Interviewer: The target is a Fis family transcriptional regulator from Burkholderiaceae: MLLPLPASSAREVSLANHLTFAACKRDGSAHLVNELIRLVYVTFYVQEAGYGETDLIVYSRAEAALERCLGRAESGGVWQIEPQDAGLFEEILRQADRQLERAPCHRLFEARERVERFARSSRQSPLPSLTPED

The starting nanobody, numbered sequentially, is: QVQLVESGGGLVQVGGSLRLSCVVSGSVSFFLFIGWYRQAPGKRREMVADIFLSGFKKYAGSVKGRFTISRDNAKKTSYLQMNNVKPEDTGVYYCRLLSSGDYWGQGTQVTVSS

Computed backbone of the complex, before any changes:
């Protein structure tokens, strides 16, 4: 039988995720934004593997919000997520927490590996397009 | 530890083409954003082209339709293809990487001659 992470390990991962998001709301950094985008993609890949129910457009909007954040950091050195975008990440964090409780741990590890492979590729994002026809 | 090295600069005639390369060395797992900037003599450094992790590209209005940014993440390399160059394109071109830090290259000179 394939099992989720032990509860203590799942709580540690959940806490790290929530602290990363909280820091990005106040005063982020290149490192923290990098960790937050990893969370978005990991959560998406675990859902793609059958563990999750978040509307896929939420992931695409979160990606776009982080791209806007990078654009502001580019011009002004501010790494903060905008308040109007916070709800997207809160929904993704709730999904990630459900995955930590329910998904077999090997699915979590596989999703992390898929994110690293995507990041090293020259391919476009696996997330749904935000253009009209959605 | 992370270093960015631009190459491919030089003298190019008006209307000509040039391809710049930026090679990233060091331990970097993500390229959140890679971009090209330029600085003409007596002017401030300005954005030329950006490419985000998603593959979305952004260009300065003055180069749109003439320049193309691309990347090869397996080679840790970004390219700026400069077509139909104009005298105002003269300057030092820098690549920039946003990852776990904010990194800049040393620059490569592009000079457009008539």
């Amino acid at each position: 039988m394939l099992l989720p992470l032990p509860a203590s390990s799942a709580r540690e991962v959940s806490l790290a995720n929530h602290l990363t998001f909280a820091a990005c709301k106040r005063d982020g950094s290149a490192h923290l934004v990098n960790e937050l985008i990893r969370l978005v993609y990991v959560t998406f890949y675990v859902q793609e593997a059958g563990y999750g129910e978040t509307d896929l457009i939420v992931y695409s909007r979160a990606e776009a919000a982080l791209e806007r954040c990078l654009g502001r950091a580019e011009s002004g050195g501010v790494w903060q997520i905008e308040p109007q975008d916070a709800g997207l990440f809160e929904e993704i964090l709730r999904q990630a927490d459900r995955q930590l409780e329910r998904a077999p741990c090997h699915r979590l590890f596989e999703a992390r590996e898929r994110v690293e492979r995507f990041a090293r590729s020259s391919r476009q994002s696996p997330l749904p397009s935000l253009t009209p026809e959605d | 530890q992370v270093q960015l090295v631009e190459s491919g600069g030089g003298l190019v005639q008006v209307g000509g083409s040039l391809r710049l390369s930026c090679v990233v060395s060091g331990s970097v797992s993500f390229f959140l954003f890679i971009g090209w900037y330029r600085q003409a003599p007596g002017k401030r450094r300005e954005m030329v082209a950006d490419i985000f992790l998603s593959g979305f590209k952004k260009y300065a209005g003055s180069v749109k339709g003439r320049f193309t940014i691309s990347r090869d993440n397996a080679k840790k390399t970004s390219y700026l293809q400069m077509n139909n160059v104009k005298p105002e394109d003269t300057g030092v071109y820098y690549c920039r990487l946003l990852s776990s830090g904010d990194y800049w290259g040393q620059g490569t000179q592009v000079t457009v001659s008539s």

Designer: Structures and binding changes here are computed, and no measurement confirms them.

Interviewer: The first candidate makes the nanobody mutations F30L, S54T and F56S. What do the old residues touch?

Designer: F30 in CDR1 packs against target N34, I37, R38, V115 and A119. In CDR2, S54 meets target E63, E67 and S125, while F56 grazes E67. The candidate is predicted to bind more tightly and becomes the working design. L30 reaches target Y41 and F118, and T54 and S56 both hydrogen-bond to E67. Small hydroxyl groups plausibly suit that carboxylate.

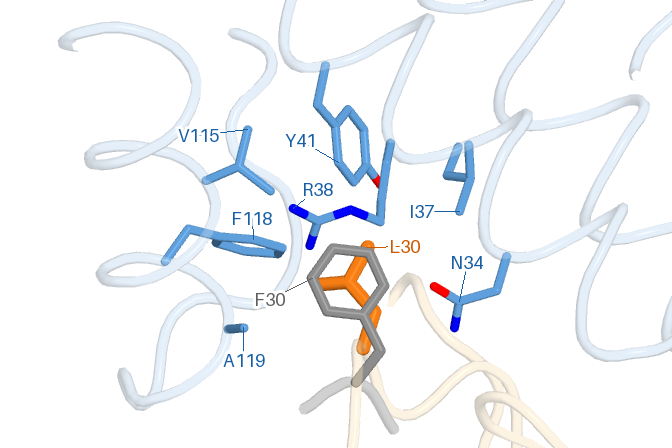
F30L beside target N34, R38 and Y41, with the old side chain gray, the new one orange and target residues blue. The close-ups each come from a single predicted structure, whose polar contacts are dashed; the text follows the consensus of the predictions, so the two can differ.

Interviewer: What about L30K, F52I and S56T?

Designer: L30 lies against target Y41 and F118, CDR2's F52 covers E67, L70 and G71, and S56 bonds to E67. These mutations are predicted to destabilize the complex severely, leaving no reliable pose. Lysine may fit poorly in a largely nonpolar site beside target R38.

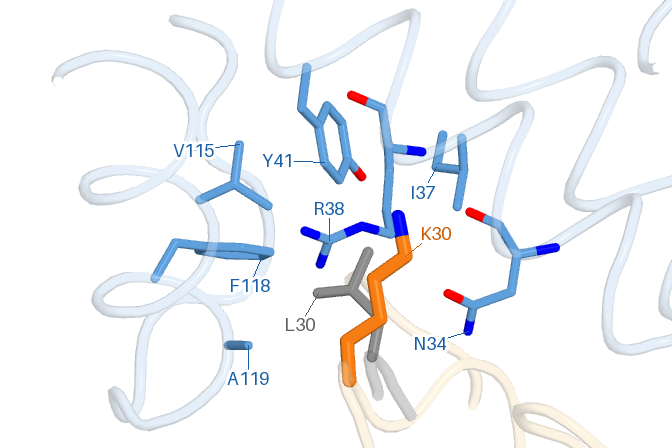
L30K overlaid on the earlier pose, near target R38, Y41 and F118.

Interviewer: And L32H, T54L and S100N?

Designer: L32 in CDR1 contacts target V33, N34 and L70, T54 bonds to E67, and CDR3's S100 skims A30, H31 and N34. Weaker binding is predicted. H32 only brushes target L70, and L54 has no hydroxyl for E67. Either loss could matter.

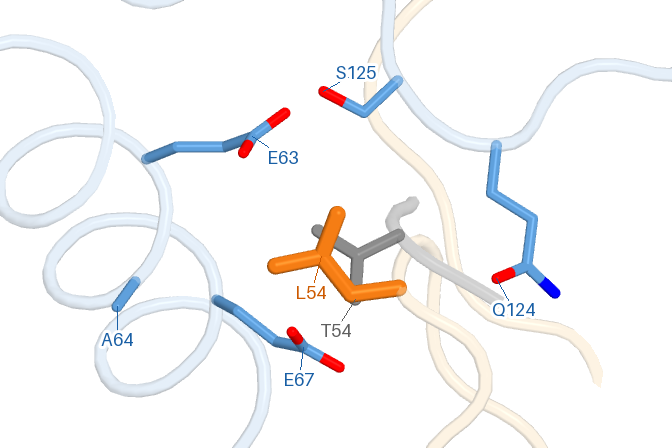
T54L beside target E63 and E67.

Interviewer: How do F52P, S99R and S100K fare?

Designer: F52 rests on the target helix around L70, and both serines sit loosely by A30, H31 and N34. The candidate is predicted to bind far more weakly, with no dependable placement. Proline removes a broad ring and may distort CDR2, while two long cations could crowd CDR3.

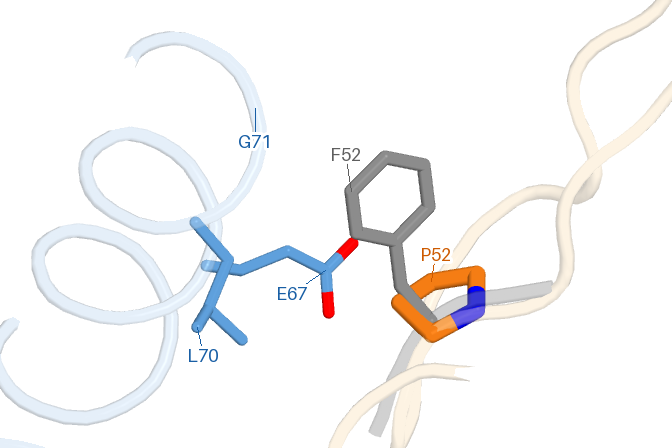
F52P overlaid on the earlier pose, near target E67, L70 and G71.

Interviewer: Suppose we take L32F, L53K and L98W?

Designer: These leucines contact target V33, N34 and L70 from CDR1, I37 and Y41 from CDR2, and W79 from CDR3, respectively. Replacing them is predicted to destabilize the complex greatly, and no clear pose emerges. Added bulk or charge on a nonpolar patch might be responsible.

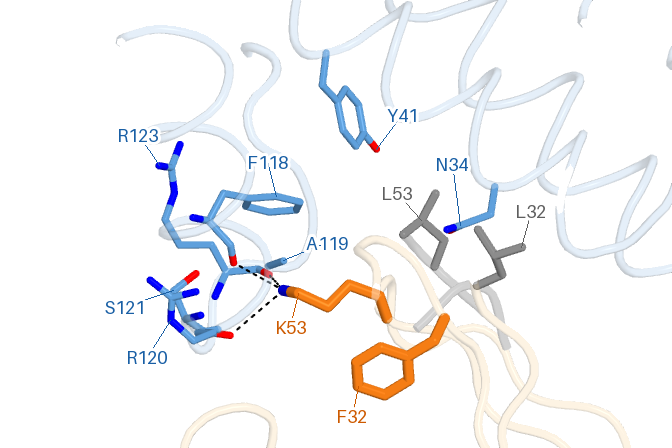
L53K and L32F with target N34, Y41 and F118.

Interviewer: What happens with L30R, F33A and F52T?

Designer: L30 packs beside target R38, CDR1's F33 against E74, and F52 against L70. Much weaker binding is predicted, without a trustworthy pose. Two rings disappear and arginine could repel target R38, though these effects can't be separated.

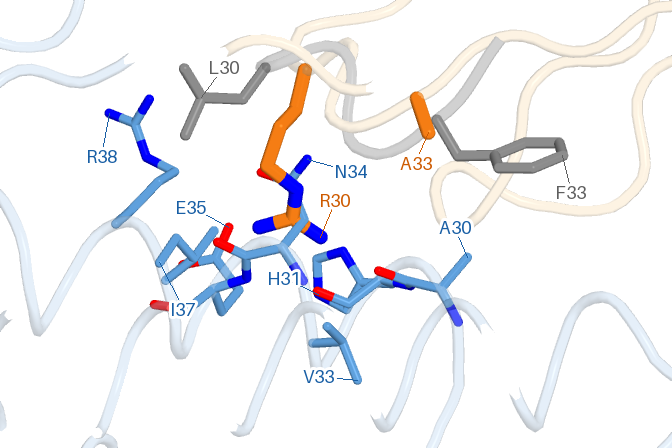
L30R and F33A overlaid on the earlier pose, with target N34, I37 and R38.

Interviewer: Consider L53A, S56T and S100Y.

Designer: L53 leans on target I37 and Y41, S56 bonds to E67, and S100 hardly reaches H31. The set is predicted to destabilize the complex sharply, and the model settles on no pose. Alanine may leave a gap at 53, but no mutation is isolated.

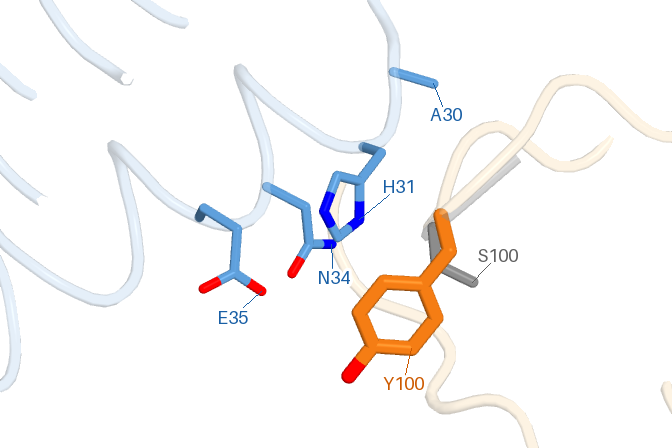
S100Y overlaid on the earlier pose, near target H31, N34 and E35.

Interviewer: What do S29T, F33M and L98I do?

Designer: S29 in CDR1 hydrogen-bonds to target N34, F33 meets E74, and L98 meets W79. This candidate is predicted to stabilize the complex, so it becomes the working design. The replacements keep those partners, while nanobody R96 gains target E74 and S100 forms a backbone bond with H31. The loops may simply seat better.

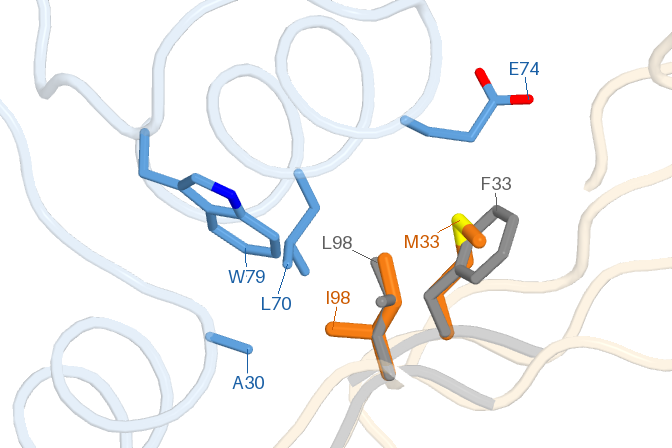
L98I and F33M among target L70, E74 and W79.

Interviewer: And T29Y with L30I?

Designer: T29 bonds to target N34, and L30 contacts R38, Y41, F118 and A119. Predicted binding is about unchanged, so neither is kept. Y29 trades its bond for packing on target H31 and N34, perhaps offsetting I30's loss of F118 and A119.

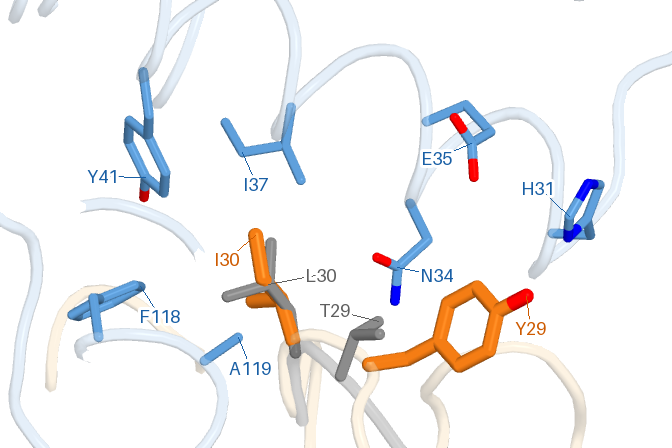
L30I and T29Y with target H31, N34, Y41 and F118.

Interviewer: How about L32D and S99T?

Designer: L32 sits against target V33, N34 and L70, and S99 has a backbone bond to N34. The pair is predicted to bind much more weakly, with no credible pose. Burying aspartate against valine and leucine is probably costly.

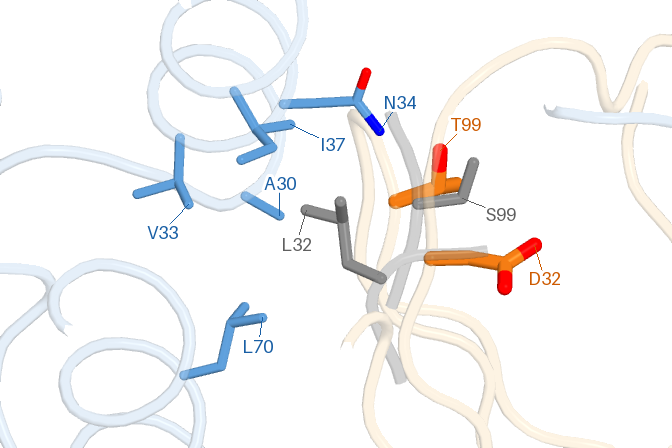
L32D and S99T overlaid on the earlier pose, near target V33, N34 and L70.

Interviewer: What comes of L53F and S100Y?

Designer: L53 now touches target Y41 and F118, and S100 bonds to H31 through its backbone. Tighter binding is predicted, and both join the working design. F53 spans target I37, Y41, E63, L66, E67 and L70, apparently filling the space between two helices. Y100 packs on H31, N34 and E35 and hydrogen-bonds to E35 and R38. So tyrosine at 100 probably wasn't the problem alongside L53A.

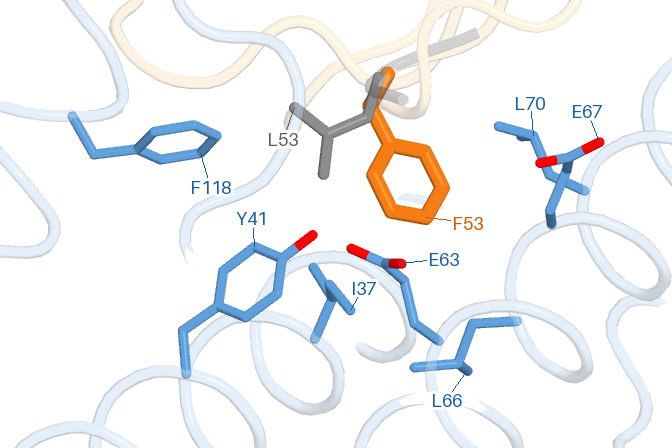
L53F among target I37, Y41, L66 and L70.

Interviewer: Then M33W, F52Y and Y100S?

Designer: M33 contacts target L70 and E74, F52 covers E67, L70 and G71, and Y100 bonds to E35 and R38. They are predicted to destabilize the complex. W33 and Y52 retain their partners, but S100 makes only glancing contact, so losing tyrosine is the likeliest cause.

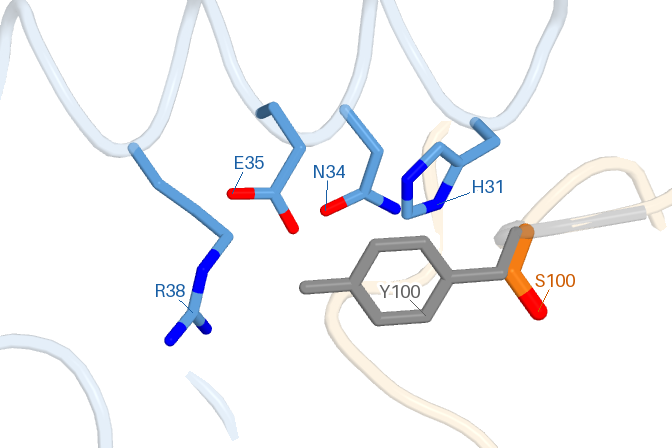
Y100S beside target H31, E35 and R38.

Interviewer: What if M33W and F52Y come with D102E?

Designer: M33 and F52 share target L70, while CDR3's D102 has no lasting contact. Predicted binding holds about level, and the working design stays. W33 adds target W79, Y52 loses E67, and E102 finds no steady partner. With Y100 retained, the aromatic pair seems tolerated.

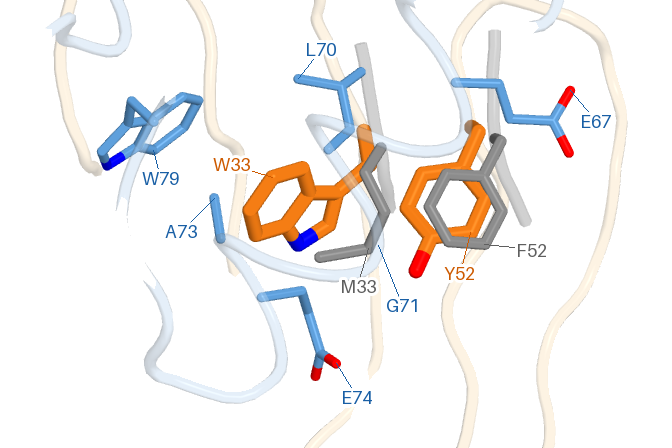
F52Y and M33W near target L70, E74 and W79.

Interviewer: And L32T, T54A and Y100L?

Designer: L32 packs on target V33, N34 and L70, T54 bonds to E67, and Y100 to E35 and R38. The candidate is predicted to bind more weakly. T32 gains a bond to target N34, but A54 bonds to E67 only through its backbone, and L100 scarcely engages. The two lost hydroxyls may outweigh the gain.

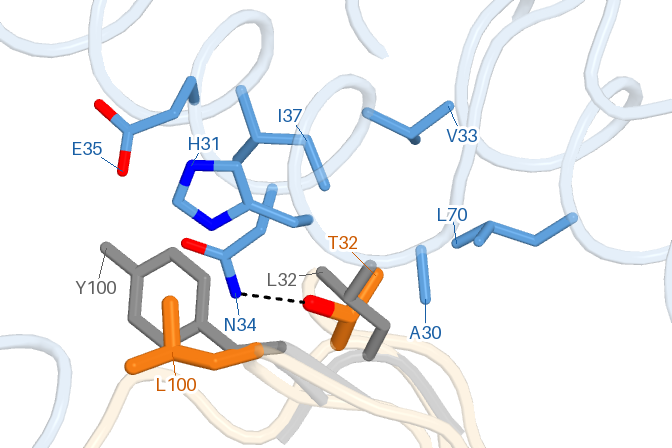
Y100L and L32T with target N34, E35 and L70.

Interviewer: What about three serines: T29S, T54S and Y100S?

Designer: T29 now skims target R38, E116 and A119, T54 bonds to E67, and Y100 holds E35 and R38. Little change is predicted, and none is adopted. S100 loses those bonds, but S54 keeps target E67 and adds a backbone bond to S125. Nanobody framework residues R71 and N73 also gain contacts along target S121 to R123, which may compensate.

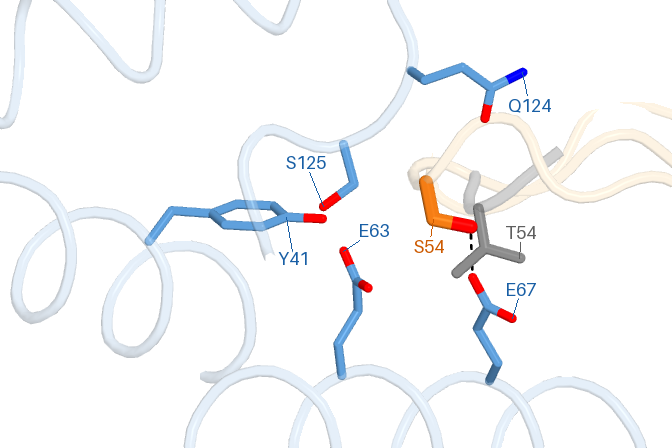
T54S near target E63, E67 and S125.

Interviewer: How do L32F and Y100F turn out?

Designer: L32 nestles against target V33, N34 and L70, and Y100 bonds to E35 and R38. The pair is predicted to destabilize the complex strongly. F32 just grazes target L70, F100 keeps only H31, and L30 loses its backbone bond to N34. Since Y100 is sometimes dispensable, a ring too bulky for position 32 is a reasonable suspect.

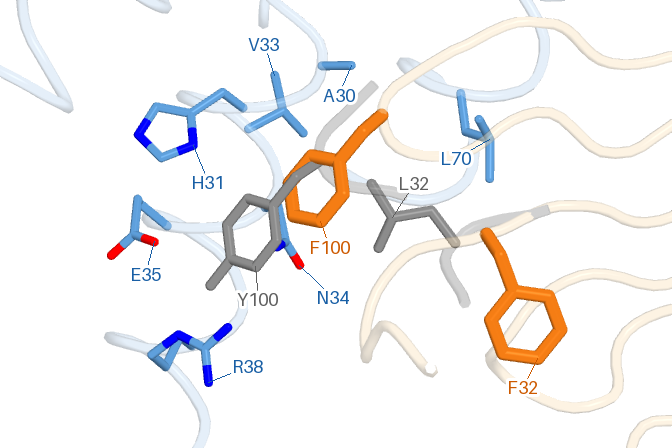
L32F and Y100F with target N34, E35, R38 and L70.

Interviewer: And M33W, K57I and I98V?

Designer: M33 contacts target L70 and E74, I98 touches those plus W79, and CDR2's K57 has no steady partner. Together they are predicted to stabilize the complex and enter the working design. W33 and L32 reach target W79 as V98 recedes, so valine may make room for tryptophan. I57 has no steady contact either, leaving its role unexplained.

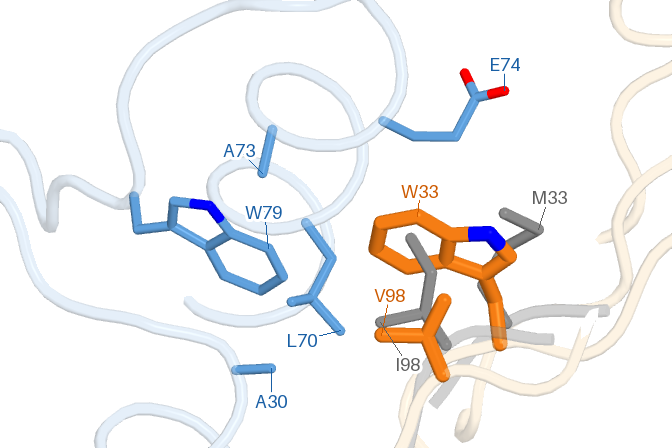
M33W and I98V near target L70, E74 and W79.

Interviewer: Which design is best overall?

Designer: That one, with a confidently modelled interface and much tighter predicted binding than the start. It carries S29T, F30L, F33W, L53F, S54T, F56S, K57I, L98V and S100Y: QVQLVESGGGLVQVGGSLRLSCVVSGSVTLFLWIGWYRQAPGKRREMVADIFFTGSIKYAGSVKGRFTISRDNAKKTSYLQMNNVKPEDTGVYYCRLVSYGDYWGQGTQVTVSS

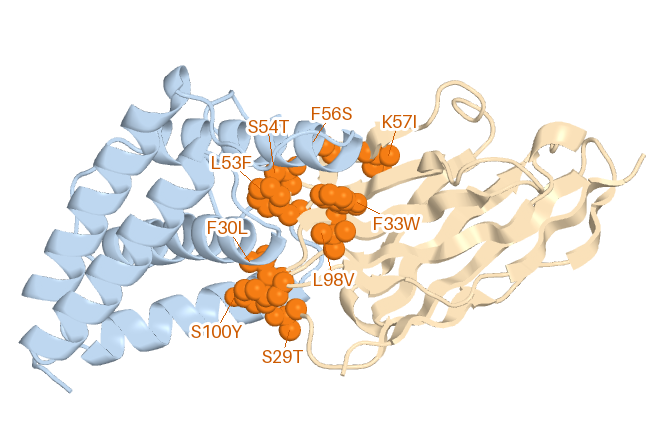
The final complex, target pale blue and nanobody pale orange, with side chains that differ from the start as orange spheres.

Interviewer: What does this target want from a binder?

Designer: The predictions favor a nonpolar core around target I37, Y41, L70 and W79: leucine at nanobody positions 30 and 32, aromatics at 52 and 53, and tryptophan at 33 paired with valine at 98. Around it, they favor small hydroxyl side chains at 54 and 56 for target E67, and tyrosine at 100 for E35 and R38. Nanobody Y37 and K58, never varied, bond to target E74.

They disfavor charge at 30, 32 or 53, rings at 32, and shrinking 52 or 53. Every mutation comes with others, so each preference is an inference.